The target was valyl-tRNA synthetase from Ectothiorhodospiraceae.

Target sequence, possibly a single domain: MKMTREYGEGQNIITAYGGGGVQVNQVAHHESVVVLPDQLIPQWPVSRVDDLKLEALEPVLALSPEIVLLGTGPTLRWPPREVLYAIRAQGIGLEVMDTSAACRTYNIVMGEGRRVAAVLLIPG

Starting nanobody (VHH) binder, numbered sequentially along the chain: QLQLVESGGGLVQAGGSMRLSCAASGSVRYYAMGWHRQAPGKQRELVAAIRYGTIKYDDSVKGRFTISRDNTKNTVYLQMNSLKVEDTAVYYCARSITFTSTKKYWGQGTQVTVSS

Co-folded model of the target and the binder:
Amino acid sequence: MKMTREYGEGQNIITAYGGGGVQVNQVAHHESVVVLPDQLIPQWPVSRVDDLKLEALEPVLALSPEIVLLGTGPTLRWPPREVLYAIRAQGIGLEVMDTSAACRTYNIVMGEGRRVAAVLLIPG
Amino acid sequence: QLQLVESGGGLVQAGGSMRLSCAASGSVRYYAMGWHRQAPGKQRELVAAIRYGTIKYDDSVKGRFTISRDNTKNTVYLQMNSLKVEDTAVYYCARSITFTSTKKYWGQGTQVTVSS
Repeated sequence: MKMTREYGEGQNIITAYGGGGVQVNQVAHHESVVVLPDQLIPQWPVSRVDDLKLEALEPVLALSPEIVLLGTGPTLRWPPREVLYAIRAQGIGLEVMDTSAACRTYNIVMGEGRRVAAVLLIPG
Repeated sequence: QLQLVESGGGLVQAGGSMRLSCAASGSVRYYAMGWHRQAPGKQRELVAAIRYGTIKYDDSVKGRFTISRDNTKNTVYLQMNSLKVEDTAVYYCARSITFTSTKKYWGQGTQVTVSS
């Protein structure tokens, strides 16, 4: 059975945001997490966007996302310019928003069948 | 292509110490790095792993082995103390995204032989 186009079948869905965390497929994450349709990177070690370095994103970019949604915590904060430019120079879409918006946008983009990575910062 | 090269293996007397190194051609800082071993006729088993601030050890090596890394040299170490004959194996370095990721990149291995 091919599983390439059915919504929710074997895919990660963000089911809640709040209470200091993000819920992915009914599993709560209280530390930063990266969500892709078919992979999860829990306990991701950056909690504040100001501390984000390109090297920390290397494992995410190695999964070849078409678009990265950067959820910057409770409010929108821009990452360092070095990070912005490096991702865009690789031809990868990058959208920066607060984490709540990133959660909602992830589900929409994933449901459209695109390979999206939601990098969700959860400040400690 | 990522390459992992183990070194430091060899022959050592029981009770002795040995330090293994794994030089990576790419970053180790934000990955899960692990040492596995395979004794003759046995399956490859995890010995120690490190991901960011978290370290895991197999129960058989706790207190005797220490995993560490140098992120600037992209190198992972395994310090092995109080070696036992049952530690004899080929030791492999591995890189993966998380501790539980099924896709791993492996080195060629280095032989550790502990004689009585």

All structures, and all effects on binding, were computed rather than measured.

## Variant 1: Arg51Gln

Arg51Gln replaced a CDR2 arginine of the binder that hydrogen-bonded to the backbone of target Pro42. Predicted affinity decreased relative to the starting design, which remained the current lead. The variant could not be placed reliably on the target, perhaps because the shorter, polar glutamine offered neither arginine's reach nor a nonpolar substitute for it.

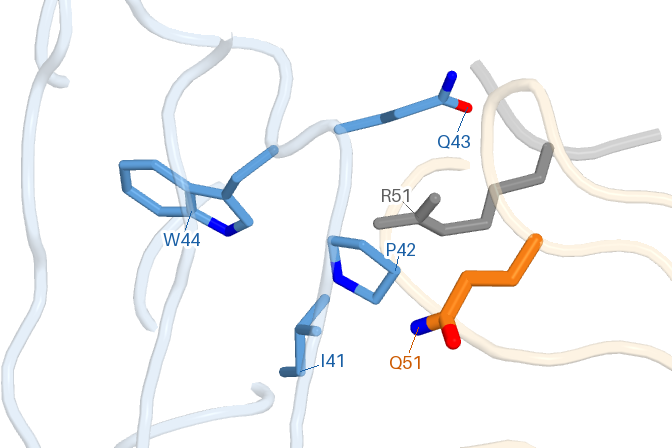
Arg51Gln beside target Ile41 to Trp44, with the old side chain in gray, the new one in orange and target residues in blue. Dashes in these pictures mark polar contacts in a single prediction; only those that persist from model to model count as bonds in the text.

## Variant 2: Ile97Leu

Ile97Leu altered a CDR3 residue that rested on target Ile41, Pro59 and Leu63. In terms of binding, it presumably made the binder inferior to the current lead. No dependable complex emerged. Since leucine is about as hydrophobic as isoleucine, shape probably mattered on this nonpolar patch.

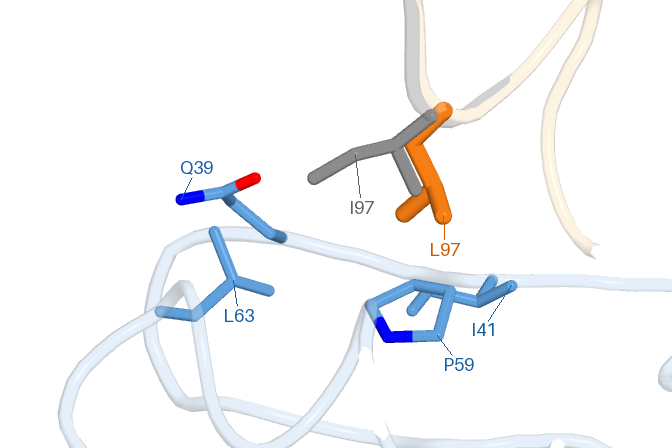
Ile97Leu, laid onto the earlier design's pose, near target Gln39, Ile41, Pro59 and Leu63.

## Variant 3: Arg51Met

Arg51Met removed the binder's hydrogen bond to the backbone of target Pro42. Predicted affinity was neither gained nor lost, and the lead was unchanged. Methionine packed against Pro42, binder Tyr52 met target Trp44, and binder Thr54 and Ser101 hydrogen-bonded to target Gln43 and Gln39, respectively. These contacts may have offset the loss of both the backbone bond and the salt bridge from binder Arg29 to target Glu55.

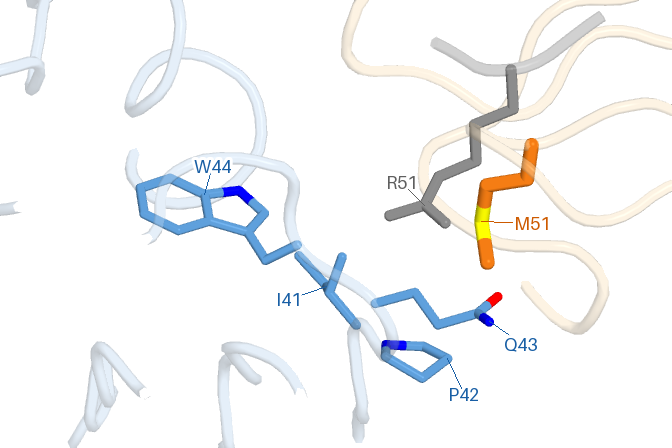
Arg51Met with target Ile41, Pro42, Gln43 and Trp44.

## Variant 4: Arg51Trp

Arg51Trp put a large aromatic ring in place of the arginine that bonded to target Pro42. The substitution lowered computed affinity and was not retained. The binding mode became uncertain, suggesting that a rigid indole fitted less readily than a slender, flexible arginine or methionine.

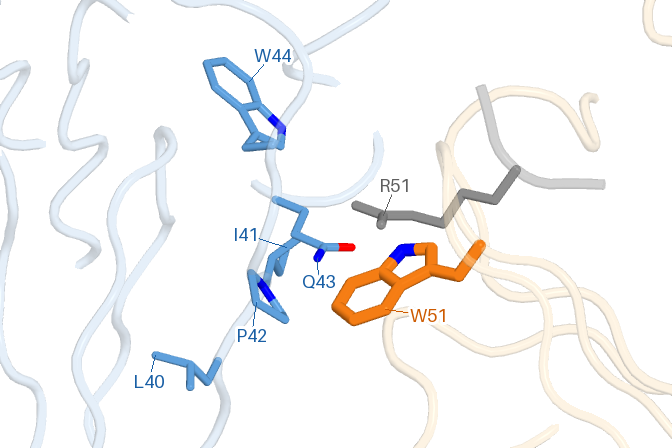
Arg51Trp alongside target Leu40 to Trp44.

## Variant 5: Arg29Lys

Arg29Lys kept the positive charge of a CDR1 residue that formed a salt bridge with target Glu55. Predicted affinity increased, and this variant became the current lead. Lysine only grazed Glu55, so the contacts did not explain the gain, although the salt bridge appeared dispensable.

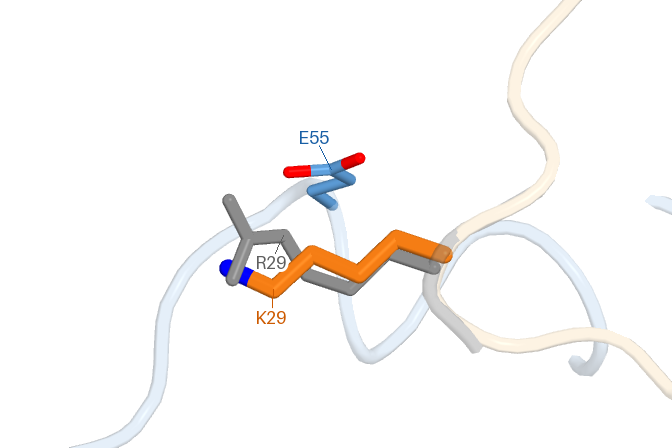
Arg29Lys and target Glu55.

## Variant 6: Ser27His

Ser27His enlarged a CDR1 residue that hydrogen-bonded to target Glu55. In modelled binding, the variant was far inferior to the current lead. It had no well-defined position on the target. An imidazole ring may have been too bulky to reproduce the close approach of serine.

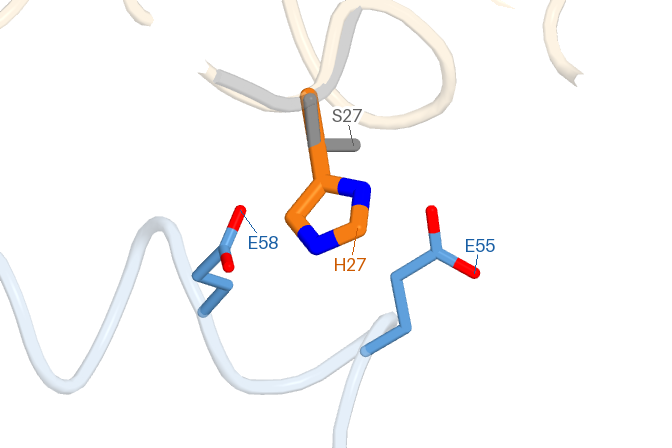
Ser27His, superimposed on the earlier design's pose, near target Glu55 and Glu58.

## Variant 7: Ile97Pro

Ile97Pro introduced a ring where the binder's isoleucine lay against target Ile41, Pro59 and Leu63. As a result, predicted affinity was gained, and the substitution joined Arg29Lys in the current lead. Proline gave up Ile41 but stayed on Pro59 and Leu63. New hydrogen bonds linked binder Thr98 and Thr100 to target Gln39, and binder Lys103 to target Ser64. Because proline restricts the backbone while remaining nonpolar, it may have held CDR3 in a shape that presented these neighbours to the target.

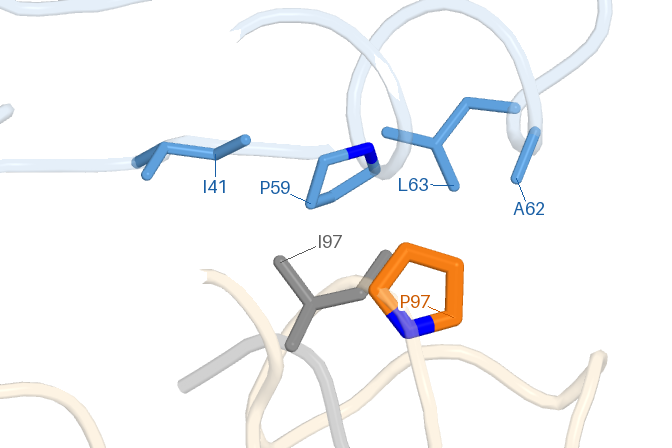
Ile97Pro among target Ile41, Pro59, Ala62 and Leu63.

## Variant 8: Arg51Trp

Arg51Trp, now made in the binder carrying Lys29 and Pro97, again removed the hydrogen bond to the backbone of target Pro42. It lowered predicted affinity and was set aside. This time tryptophan was modelled against target Ile41 and Pro42, but that packing apparently did not make up for the lost bond and added bulk.

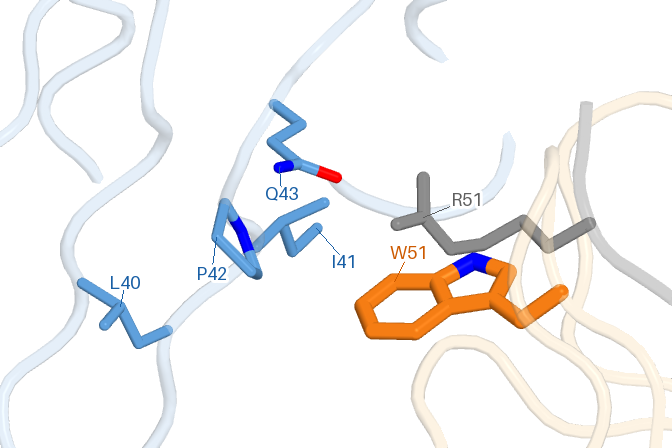
Arg51Trp with target Leu40, Ile41, Pro42 and Gln43.

## Variant 9: Pro97Asp

Pro97Asp placed a negative charge where the binder's proline contacted target Pro59 and Leu63. With the current lead as reference, computed affinity decreased sharply. No reliable arrangement of the complex was found. Burying a carboxylate against nonpolar residues is costly, and the loop probably also lost the restraint of proline.

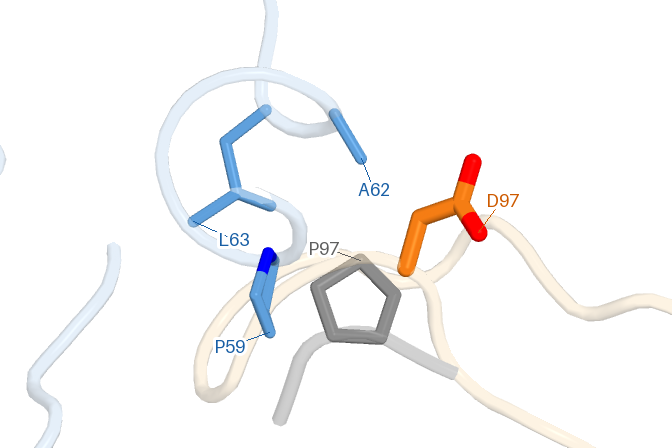
Pro97Asp, laid onto the earlier design's pose, beside target Pro59, Ala62 and Leu63.

## Variant 10: Thr100Val

Thr100Val exchanged a hydroxyl for a methyl group in a CDR3 residue hydrogen-bonded to target Gln39. The variant was predicted to bind far more weakly than the current lead, and its placement was uncertain. As the two side chains are nearly the same size, the missing hydroxyl was the likeliest cause.

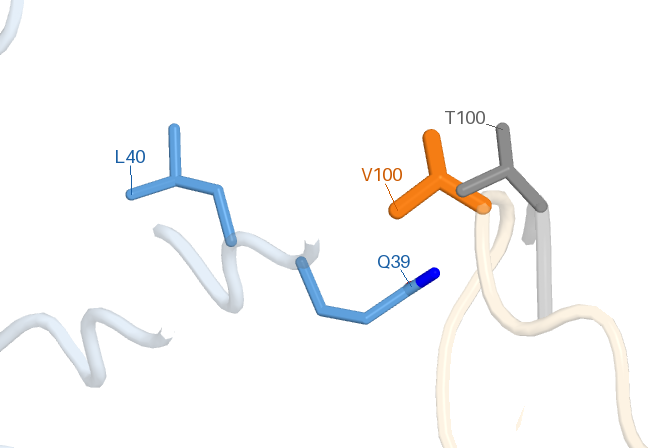
Thr100Val, overlaid on the earlier design's pose, with target Gln39 and Leu40.

## Variant 11: Thr98Asp

Thr98Asp changed a CDR3 threonine that hydrogen-bonded to target Gln39 and packed against both Gln39 and Ile41. Much predicted affinity was lost, and no convincing complex was obtained. Threonine's hydroxyl and methyl groups plausibly suited this boundary between polar and nonpolar surface, whereas aspartate would bring a charge close to Ile41.

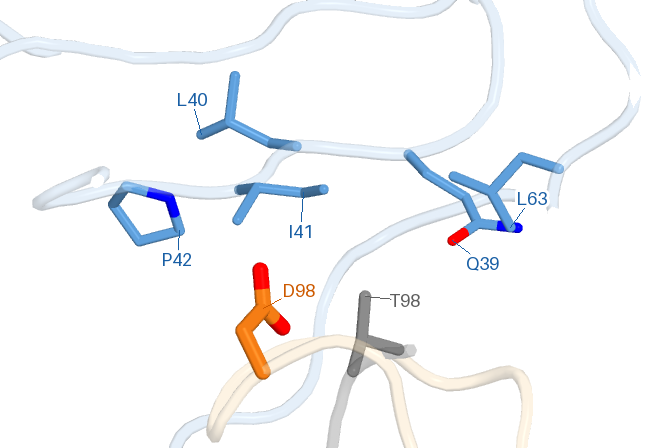
Thr98Asp near target Gln39 to Pro42 and Leu63.

## Variant 12: Tyr30Gly

Tyr30Gly deleted a CDR1 side chain that lay across target Pro45, Glu55, Ala56 and Pro59. This greatly lowered computed affinity and left the binder without a settled orientation. The ring had spanned a loop and a helix of the target, and glycine probably both emptied that site and loosened CDR1.

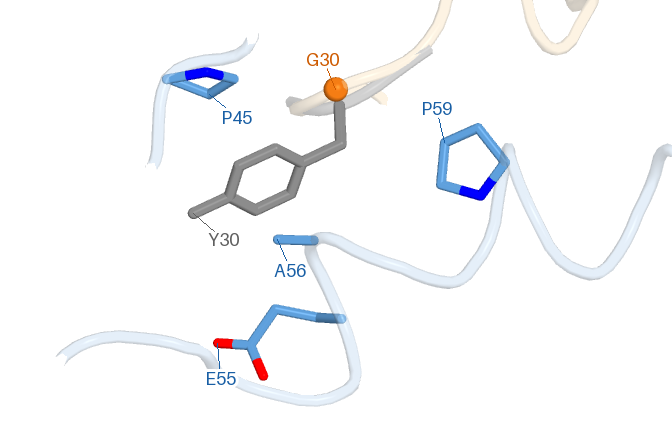
Tyr30Gly, superimposed on the earlier design's pose, with target Pro45, Glu55, Ala56 and Pro59.

## Variant 13: Thr54Gln

Thr54Gln lengthened a CDR2 residue that hydrogen-bonded to target Gln43. Predicted affinity was maintained, and the lead kept its threonine. Glutamine preserved the bond and also packed against Gln43, while binder Arg51 and Tyr52 gained packing with target Pro42 and Gln43, respectively. Either neutral polar side chain seemed sufficient.

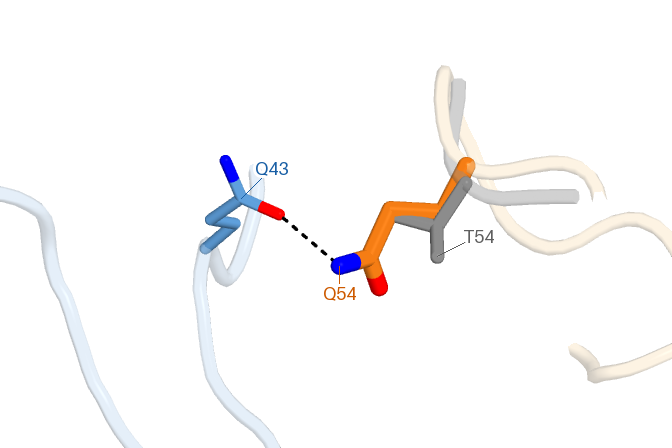
Thr54Gln and target Gln43.

## Variant 14: Ser101Gln

Ser101Gln extended a CDR3 residue in only marginal contact with target Gln39 and Leu63. In binding, the variant was presumably on par with the current lead, which it did not replace. Glutamine remained just as peripheral, which likely explained the tolerance. Elsewhere, binder Arg51 gained packing against target Pro42, and binder Lys103 lost its hydrogen bond to target Ser64.

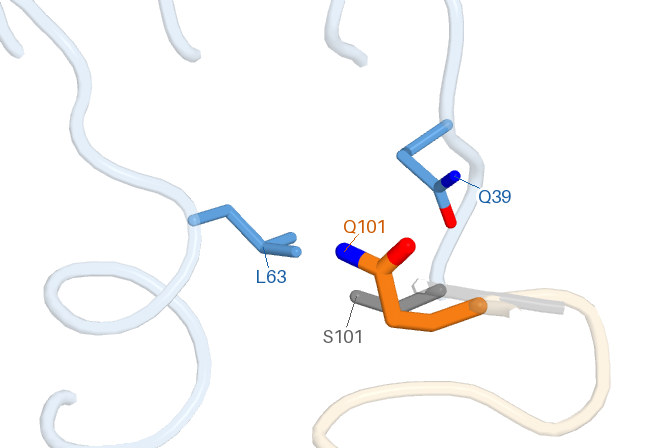
Ser101Gln with target Gln39 and Leu63.

## Variant 15: Pro97Ser

Pro97Ser put a small polar residue in place of the binder proline resting on target Pro59 and Leu63. A large loss of predicted affinity resulted, with no trustworthy model of the complex. Serine is uncharged, so the charge of aspartate was probably not the whole explanation at this position: both substitutions gave up nonpolar surface and backbone rigidity.

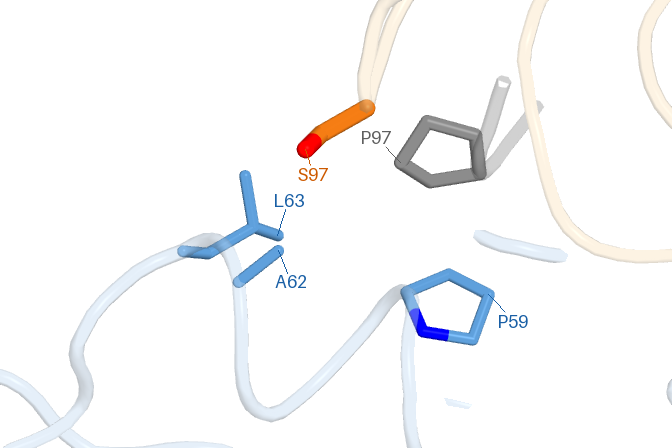
Pro97Ser beside target Pro59, Ala62 and Leu63.

## Variant 16: Tyr52Asp

Tyr52Asp replaced a CDR2 ring that leaned on target Pro45. It lowered expected affinity and was not kept. Aspartate still contacted Pro45, but the hydrogen bond between binder Thr100 and target Gln39 disappeared. Aromatic rings pack well against proline, and a small carboxylate was probably a poor substitute.

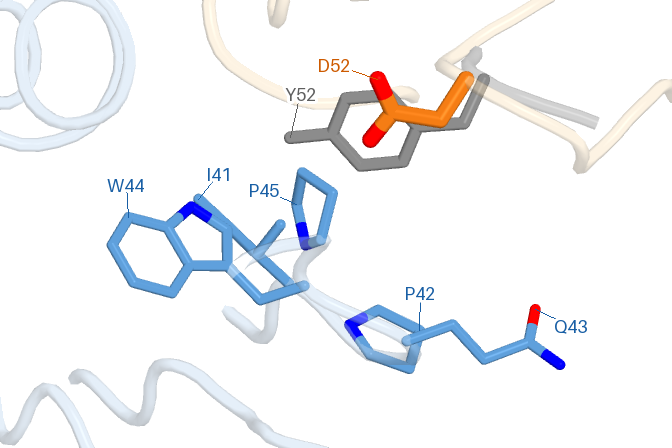
Tyr52Asp alongside target Ile41 to Pro45.

## Variant 17: Tyr31Leu

Tyr31Leu substituted an aliphatic side chain for a CDR1 tyrosine lying against target Glu58 and Pro59. Predicted affinity decreased markedly from that of the current lead, and the variant could not be positioned with confidence. Hydrophobicity alone appeared insufficient, pointing to a role for the flat ring or its hydroxyl.

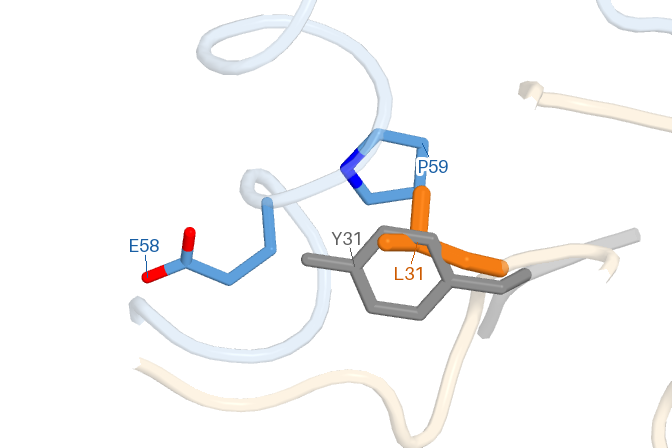
Tyr31Leu with target Glu58 and Pro59.

## Variant 18: Gly53Arg

Gly53Arg added a long, positively charged side chain at a CDR2 position with no consistent target contact. In predicted binding, the variant was far superior to the current lead and replaced it. Arginine formed a salt bridge with target Glu31, and binder Ser27, Arg51 and Tyr52 gained packing against target Glu55, Ile41 and Gln43, respectively. Reaching this acidic loop residue likely extended the interface without sacrificing an existing contact.

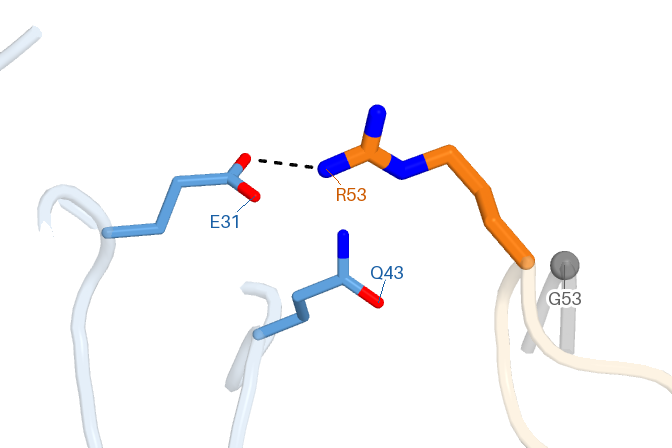
Gly53Arg with target Glu31 and Gln43.

## Variant 19: Tyr31Ser

Tyr31Ser, made in the new lead, removed the binder ring that covered target Glu58 and Pro59. Computed affinity fell steeply, and no clear binding mode remained. Neither a small hydroxyl-bearing residue nor leucine had stood in for tyrosine, which suggested that the ring's shape and reach were needed.

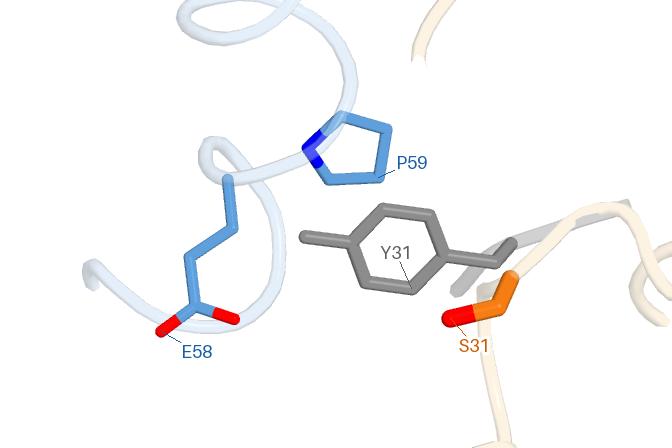
Tyr31Ser, laid onto the earlier design's pose, near target Glu58 and Pro59.

## The final design and the target's preferences

The best design was variant 18, Arg29Lys/Gly53Arg/Ile97Pro. It ranked far above the starting design, and its interface was predicted with confidence.

Final sequence: QLQLVESGGGLVQAGGSMRLSCAASGSVKYYAMGWHRQAPGKQRELVAAIRYRTIKYDDSVKGRFTISRDNTKNTVYLQMNSLKVEDTAVYYCARSPTFTSTKKYWGQGTQVTVSS

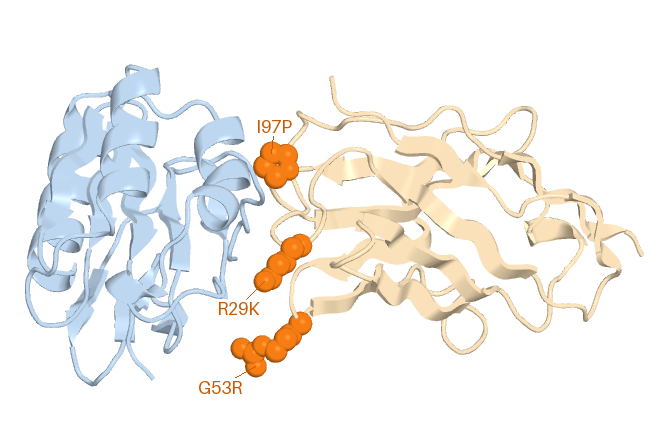
The final complex, with the target in pale blue, the binder in pale orange and side chains that differ from the start as orange spheres.

The predictions favored a binder that covered the target's prolines and neighbouring nonpolar residues with rings. Binder Tyr30, Tyr31 and Tyr52 lay around target Pro45 and Pro59, while binder position 97, against target Pro59 and Leu63, did best with proline.

Around this core, they favored small hydroxyl-bearing residues, with binder Ser27 facing target Glu55 and binder Thr98 and Thr100 facing target Gln39. In CDR2, they favored arginine at position 53 to reach target Glu31, and a long, flexible arginine or methionine at position 51 beside target Pro42. Lysine was preferred to arginine at binder position 29, and positions 54 and 101 tolerated glutamine. Binder Lys103 hydrogen-bonded to target Ser64 and the Ala62 backbone, but was never varied.

The predictions argued against replacing the binder's interface tyrosines with nonaromatic residues, placing aspartate at positions 52, 97 or 98, and introducing bulky rings at positions 27 or 51. They also disfavored glutamine at position 51, leucine or serine at position 97, and removal of the hydroxyl at position 100.